The target is large ribosomal subunit protein uL18.

Target sequence: MKVDRKTATHRRHQRIRRKIAGTPEQPRLAVYRSNRHIYAQVIDDVHQRTLVAASTLEAPLRSGEEGTATCEAATAVGRLVAERAKEKGITAVVFDRGGKLYHGRVKAVADAAREAGLDF

Starting nanobody, numbered sequentially along the chain rather than by an antibody scheme: QVQLVESGGGLVQAGGSLRLSCAASGFTDIILGMAWYRQAPGKEREWVAAIDTFIDETKYADSVKGRFTISRDNAKNTVYLQMNSLKPEDTAVYYCYVFSSGDYWGQGTQVTVSA

Modelled complex:
Amino acid sequence: MKVDRKTATHRRHQRIRRKIAGTPEQPRLAVYRSNRHIYAQVIDDVHQRTLVAASTLEAPLRSGEEGTATCEAATAVGRLVAERAKEKGITAVVFDRGGKLYHGRVKAVADAAREAGLDF
Amino acid sequence: QVQLVESGGGLVQAGGSLRLSCAASGFTDIILGMAWYRQAPGKEREWVAAIDTFIDETKYADSVKGRFTISRDNAKNTVYLQMNSLKPEDTAVYYCYVFSSGDYWGQGTQVTVSA
Repeated sequence: MKVDRKTATHRRHQRIRRKIAGTPEQPRLAVYRSNRHIYAQVIDDVHQRTLVAASTLEAPLRSGEEGTATCEAATAVGRLVAERAKEKGITAVVFDRGGKLYHGRVKAVADAAREAGLDF
Repeated sequence: QVQLVESGGGLVQAGGSLRLSCAASGFTDIILGMAWYRQAPGKEREWVAAIDTFIDETKYADSVKGRFTISRDNAKNTVYLQMNSLKPEDTAVYYCYVFSSGDYWGQGTQVTVSA
């Protein structure tokens, strides 16, 4: 059997001394982006589990055909991940911008998540 | 080097089935999601199905719900598309897509459904 996914995640966490960490009570909202897609997830780092996720992979958003994700798509992802988090009783998170500056698509995800009711 | 190798395309009669495979290799960054897209002649590439690699949730375009199933091999970075009850309008080049540190595309595999 191949080494499972948690081994790859373990190596990533070991590399980052000042990495923001999520707990079951205040999980980590992490954002990833590419030229085409945006992915957000809410992570319990104590148990190494993704609790909810949302991304432009789930629907043919406008960014999927044009090669560049937009702030509108980022807003939709942020709203959706926050709604899913609230359905699971998660209202407080710690935001992890992944070393990116707080602007553009990353800011759009965060702003939408706050507007949808996540506290961070 | 990152490689996405699709297989399983071909010619099939309406009502038939095909199973597409896409083997992903050479990724050094974590894979966030895998998907299938398709492009019919003269049309824009359209999303078909996606699978989240952390929570294994699947999503489908309305045009394929109930007929297509996306899945992946737990032991490997391989994604599948089981296509049942195929229709002539499913005729297209099918592309494997991987979301990791960026966007990665396969070269495509032709699916042709005859009436």

None of these binders was made or assayed, so every structure and binding effect described here is a computed prediction.

The first mutant carried Phe54Trp in CDR2, and predicted affinity decreased relative to the starting design, which served as the baseline. Phe54 had rested against Thr50 on a strand of the target. With tryptophan, the model could not place the binder reliably, so it was only an inference that the larger ring was hard to accommodate.

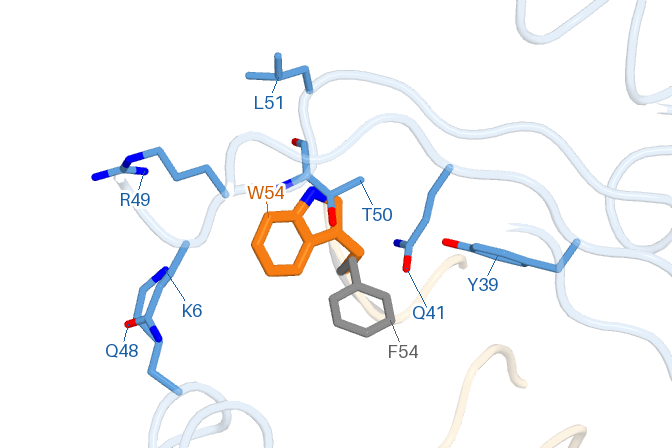
Phe54Trp near target Tyr39, Gln41 and Thr50, with the old side chain in gray, the new one in orange and target residues in blue. Here and below, any dashes link polar atoms that lie close in one sampled model; the discussion ignores those that don't recur across predictions.

Ile31Asp, in CDR1, was predicted to be damaging. Ile31 had made no consistent contact with the target, and the mutant gave no dependable complex, so the contacts did not explain the loss. An indirect effect of the new charge on the loop was one possibility.

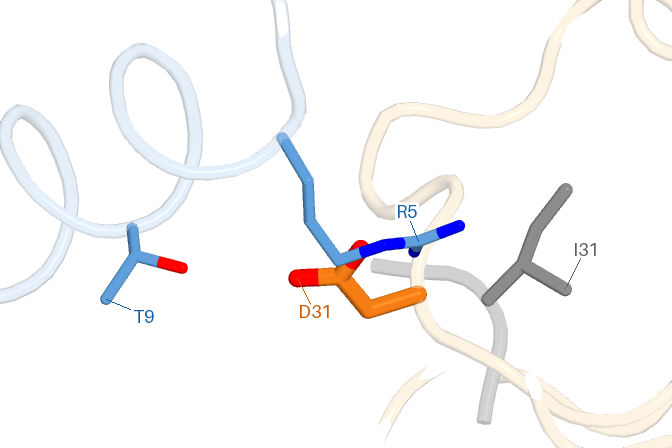
Ile31Asp, shown with target Arg5 and Thr9.

With Tyr97Leu in CDR3, the modelled interaction got weaker. The tyrosine had lain against the target's His37 and Leu57, whereas the mutant's binding mode was uncertain. Leucine is hydrophobic but has neither a flat ring nor a polar group, and either might have mattered beside a histidine.

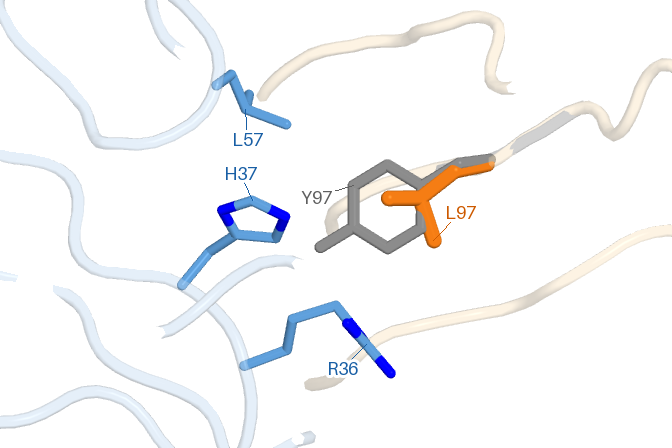
Tyr97Leu alongside target Arg36, His37 and Leu57.

Tyr97Ser, at the same position, had a negative predicted effect. No reliable arrangement emerged to show what replaced the ring's contacts with target His37 and Leu57. Serine retains a hydroxyl but holds it close to the backbone, and it was probably too short to reach those partners.

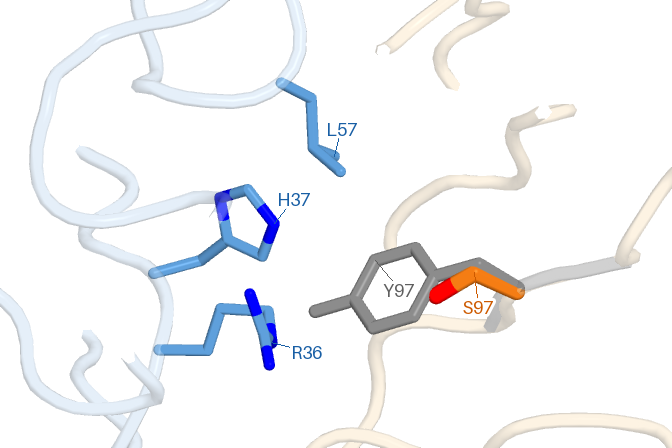
Tyr97Ser with Arg36, His37 and Leu57 of the target.

The CDR1 mutant Gly33Trp was less likely to bind, by the model. Gly33 had only grazed the target's Leu57, and the mutant could not be positioned with confidence. A light contact does not guarantee spare room, and the bulky indole may have crowded the interface.

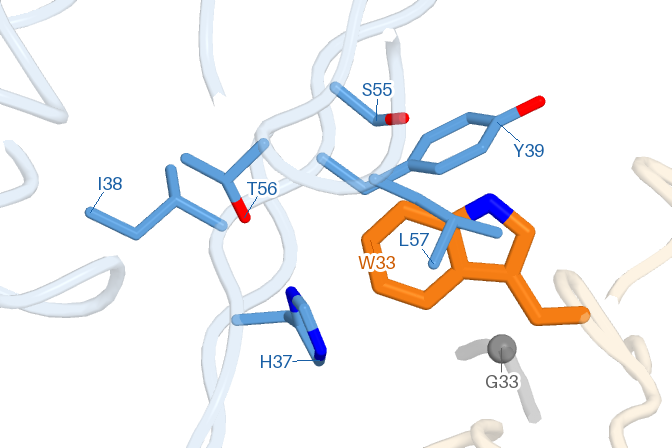
Gly33Trp among target residues including His37, Tyr39 and Leu57.

Gly33Asp also decreased predicted affinity. The glancing contact with target Leu57 gave way to a poorly defined complex. Since a large aromatic residue and a small acidic one both fared badly, the position may have depended on glycine's minimal size or its unusual backbone freedom.

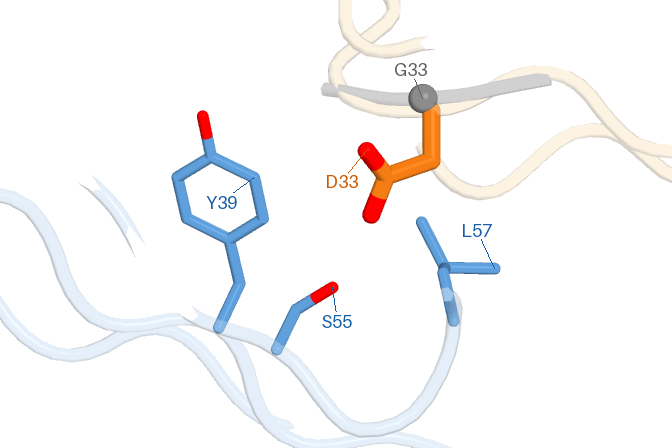
Gly33Asp near target Tyr39, Ser55 and Leu57.

Tyr97Asp, back in CDR3, was predicted to be tolerated, leaving the design about level with the baseline. In place of tyrosine's packing against target His37 and Leu57, the aspartate formed a salt bridge with target Arg36 and a hydrogen bond to His37. These polar interactions apparently compensated for the missing ring, as leucine and serine had not. With no net gain, the baseline kept Tyr97.

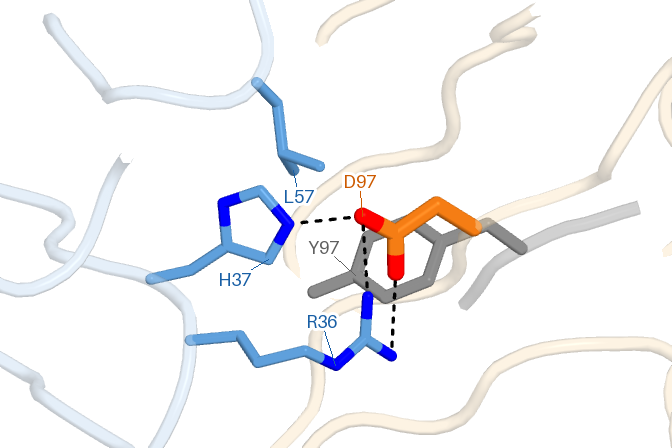
Tyr97Asp beside target Arg36, His37 and Leu57.

Ala35Tyr, at the end of CDR1, weakened the modelled interaction. Ala35 had just brushed target Leu57, and the tyrosine mutant had no trustworthy placement. As at binder position 33, there may have been little space for a larger side chain near this leucine.

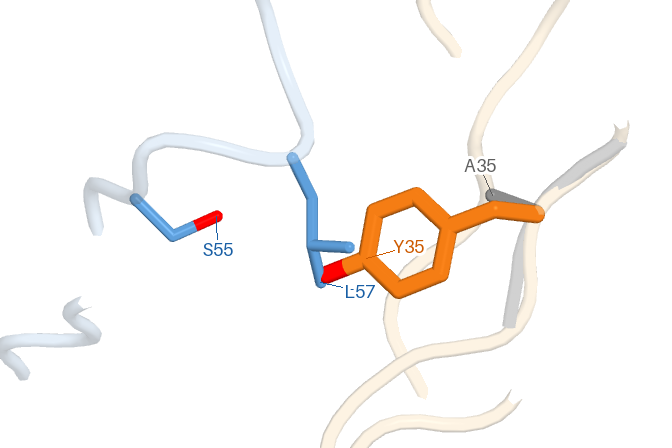
Ala35Tyr, shown with target Ser55 and Leu57.

For Leu32Asn in CDR1, the predicted effect was negative. The binder's Leu32 had nestled against the target's Tyr32 and Tyr39, while the asparagine's contacts could not be established. A short, polar amide was plausibly a poor substitute for the hydrocarbon surface that leucine offered those aromatic rings.

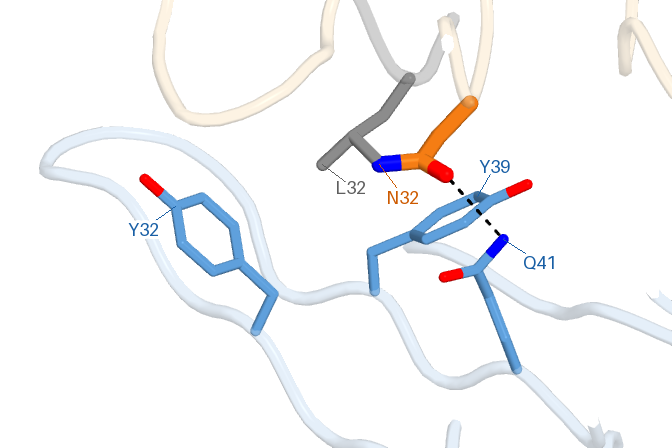
Leu32Asn next to target Tyr32, Tyr39 and Gln41.

Phe54Ala, in CDR2, increased predicted affinity. Alanine still touched target Thr50, as phenylalanine had, and elsewhere the binder's Phe99 gained a contact with target Tyr32. Taken with the tryptophan result, this suggested that bulk at position 54 was a hindrance, and that trimming it let the binder settle more favorably. This mutant became the baseline.

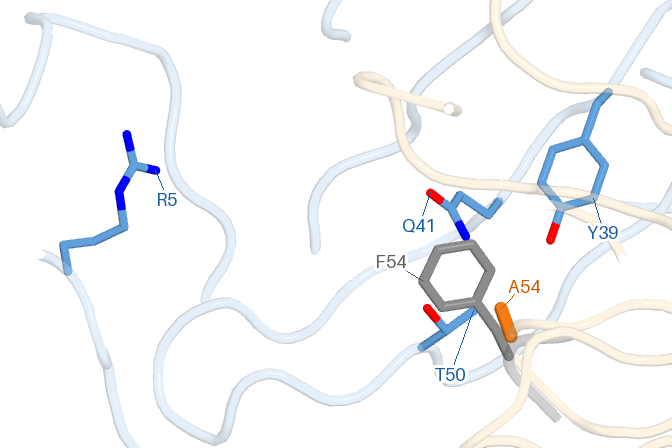
Phe54Ala with target Arg5, Tyr39, Gln41 and Thr50.

Leu32Arg, made on the baseline containing Ala54, left predicted affinity essentially unchanged. Arginine lay against target Tyr32 and Tyr39 just as leucine had. Its long hydrocarbon stem and flat guanidinium group can both pack against aromatic rings, which may explain why it served where asparagine had not. Leu32 was retained.

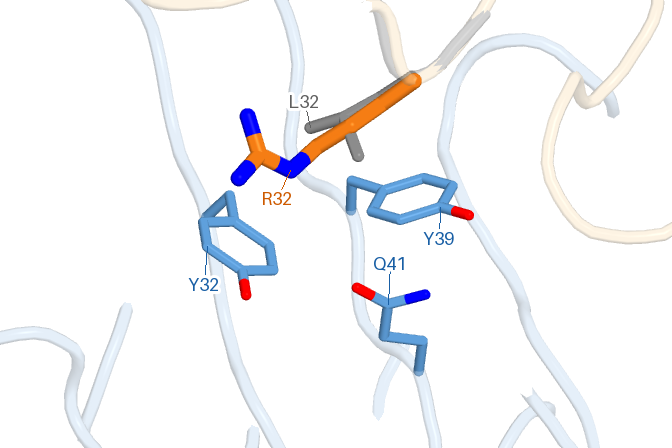
Leu32Arg beside Tyr32, Tyr39 and Gln41 of the target.

The CDR3 mutant Phe99Asn was far less likely to bind, by the model. Phe99 had sat at the heart of the interface, touching target Tyr32, Arg33, Ser34, His37, Tyr39 and Leu57. With asparagine there was no convincing complex, presumably because a small amide could not fill a site that suited a broad hydrophobic ring.

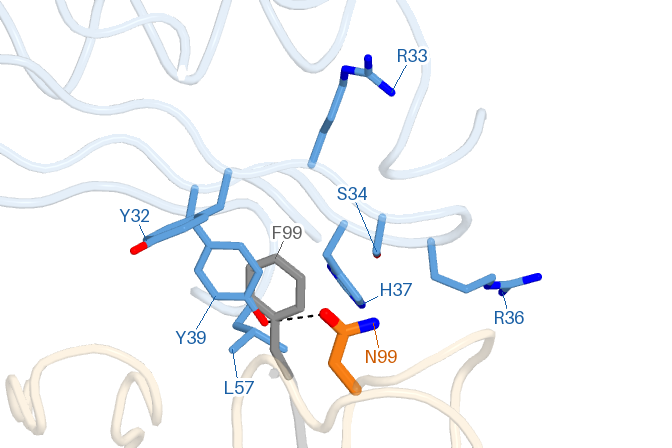
Phe99Asn among target residues including Tyr32, His37, Tyr39 and Leu57.

Asp103Ser, also in CDR3, was predicted to be severely damaging. The aspartate had hydrogen-bonded to target Ser34 and to the backbone of Arg36, while also resting against that arginine. The mutant's placement was unreliable. Although serine can form hydrogen bonds, it probably lacked the reach and negative charge that suited this target loop.

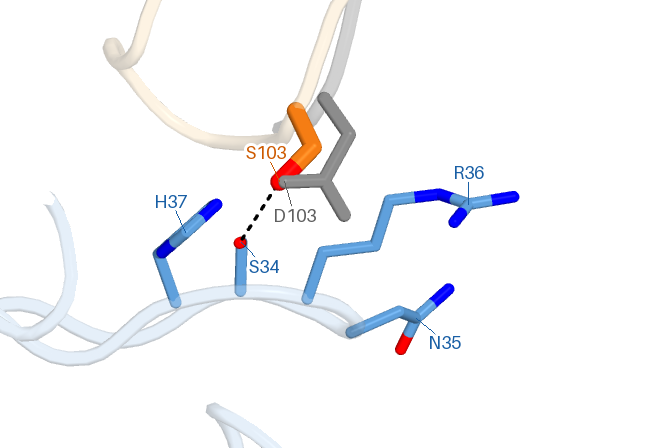
Asp103Ser alongside target Ser34, Asn35, Arg36 and His37.

With Leu32Pro in CDR1, predicted affinity decreased sharply. Leucine's packing against target Tyr32 and Tyr39 had no clear counterpart, as the model did not settle on a bound arrangement. Proline has a short reach and restricts the backbone, so it may have both reduced the packing surface and distorted the loop.

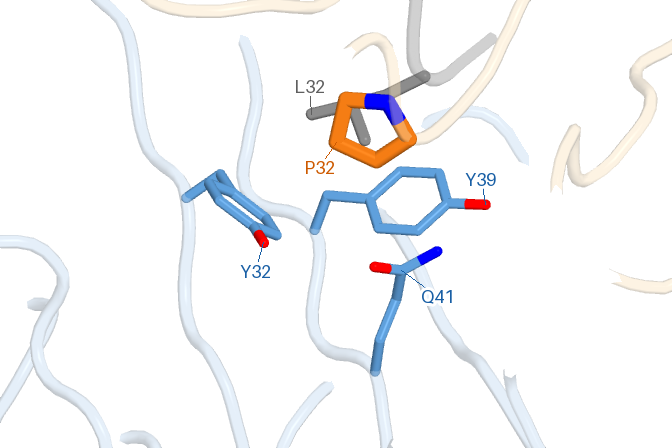
Leu32Pro near target Tyr32, Tyr39 and Gln41.

Phe99Ser made the modelled interaction much weaker. It removed the CDR3 ring that had spanned target Tyr32, His37, Tyr39, Leu57 and their neighbors, and left the binding mode unresolved. Both small polar replacements had now been costly, supporting the inference that this position needed a large nonpolar surface.

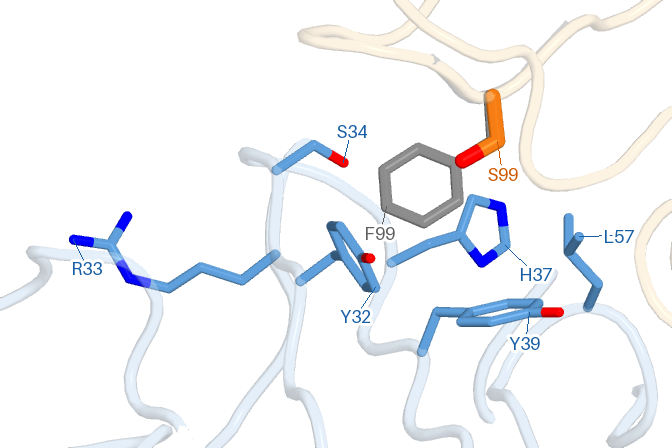
Phe99Ser with target Tyr32, Arg33, Ser34, His37, Tyr39 and Leu57.

Ala50Ser, in CDR2, had a negative predicted effect. Alanine had touched target Leu57, and serine kept that contact while adding a hydrogen bond to the leucine's backbone. The contacts alone therefore did not account for the result. A hydroxyl must shed water to enter an interface, and the new bond may not have repaid that cost.

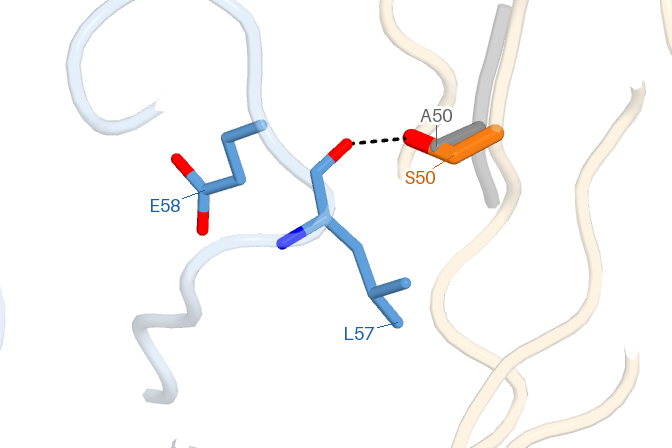
Ala50Ser next to target Leu57 and Glu58.

Tyr97Met, in CDR3, greatly decreased predicted affinity. Tyrosine's contacts with target His37 and Leu57 gave way to a complex too uncertain to interpret. Like leucine and serine, methionine supplied neither an aromatic ring nor the charge pairing available to aspartate, suggesting that hydrophobicity alone was insufficient here.

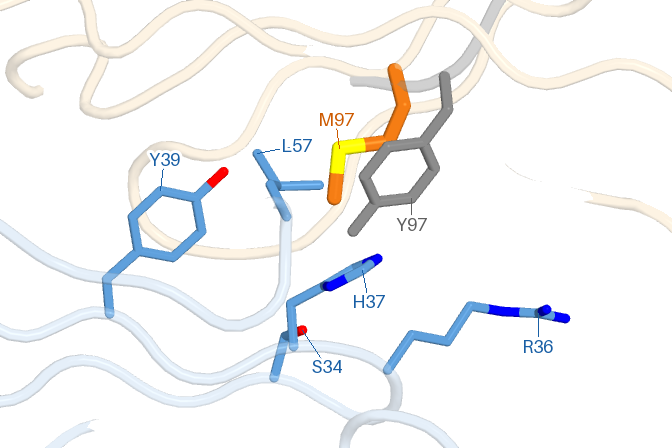
Tyr97Met among target Ser34, Arg36, His37, Tyr39 and Leu57.

Asp52Leu, in CDR2, was predicted to be advantageous. The aspartate had touched target Tyr39 and formed a hydrogen bond to it. Leucine gave up the bond but kept the packing, and extended it to target Ala53, Leu57 and Glu58. Wider nonpolar contact apparently outweighed the lost bond, and removing a negative charge near Glu58 may also have helped. Leu52 joined Ala54 in the baseline.

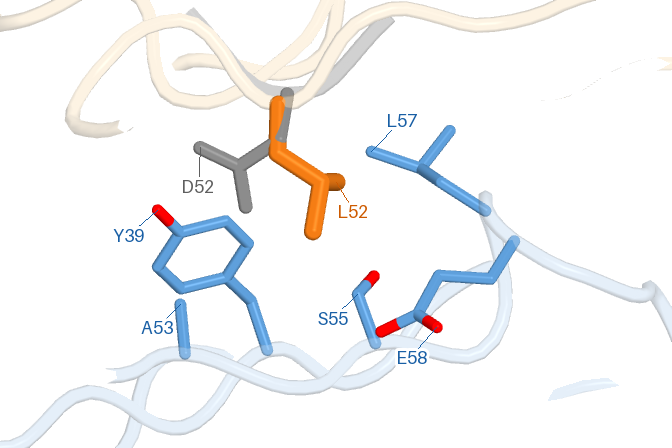
Asp52Leu with target Tyr39, Ala53, Ser55, Leu57 and Glu58.

Lys59Phe, further along CDR2, made the modelled interaction stronger. Lysine had leaned on target Glu58 but also lay close to the similarly charged Arg84 of the target. Phenylalanine preserved the Glu58 contact and probably relieved that repulsion. Elsewhere, the binder's Trp47, Leu52 and Phe99 picked up contacts with target Arg62, Ser55 and Ile38, respectively. The change was kept.

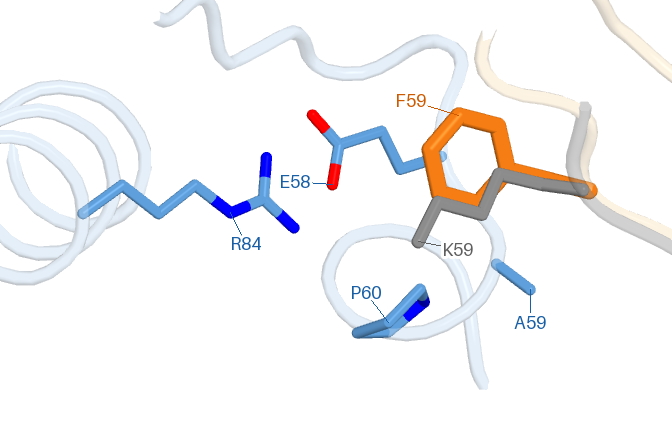
Lys59Phe near target Glu58, Ala59, Pro60 and Arg84.

The best design overall was Asp52Leu/Phe54Ala/Lys59Phe, with all of its changes in CDR2. By the model, it was far more likely to bind than the starting nanobody, and its interface was predicted with confidence.

Final sequence: QVQLVESGGGLVQAGGSLRLSCAASGFTDIILGMAWYRQAPGKEREWVAAILTAIDETFYADSVKGRFTISRDNAKNTVYLQMNSLKPEDTAVYYCYVFSSGDYWGQGTQVTVSA

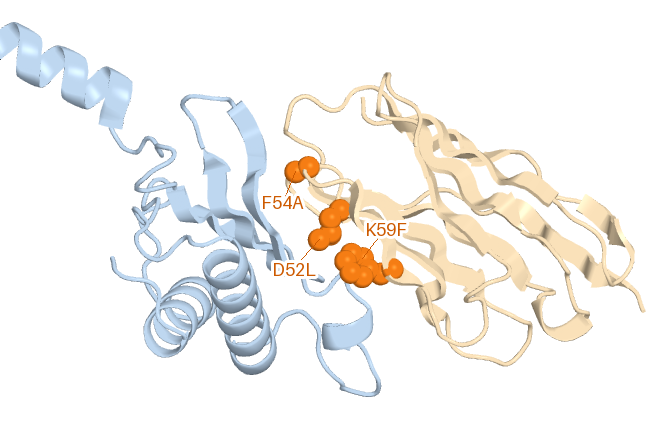
The whole final complex, with the target in pale blue, the binder in pale orange and the side chains of Asp52Leu/Phe54Ala/Lys59Phe as orange spheres.

Against this face of uL18, the predictions favored a binder anchored by CDR3. That meant a large aromatic residue at position 99, lying among target Tyr32, His37, Tyr39 and Leu57, and an aspartate at 103, hydrogen-bonded to the target loop from Ser34 to Arg36. Binder position 97 accepted either tyrosine for packing or aspartate for pairing with target Arg36. Binder position 32 suited a side chain long enough to lie against the target's tyrosines, such as leucine or arginine. The framework residues Tyr37, Trp47 and Trp105 also met the target in the final complex, though they were never varied.

In CDR2, the predictions favored nonpolar side chains sized to their sites: alanine at 50 and 54, leucine at 52, and phenylalanine in place of a positive charge at 59. They disfavored small polar residues at binder positions 32 and 99, proline at 32, aspartate at 31, serine at 50 or 103, and leucine, methionine or serine at 97. They also argued against added bulk at 33, 35 and 54, where the smallest side chain tried gave the best predicted binding.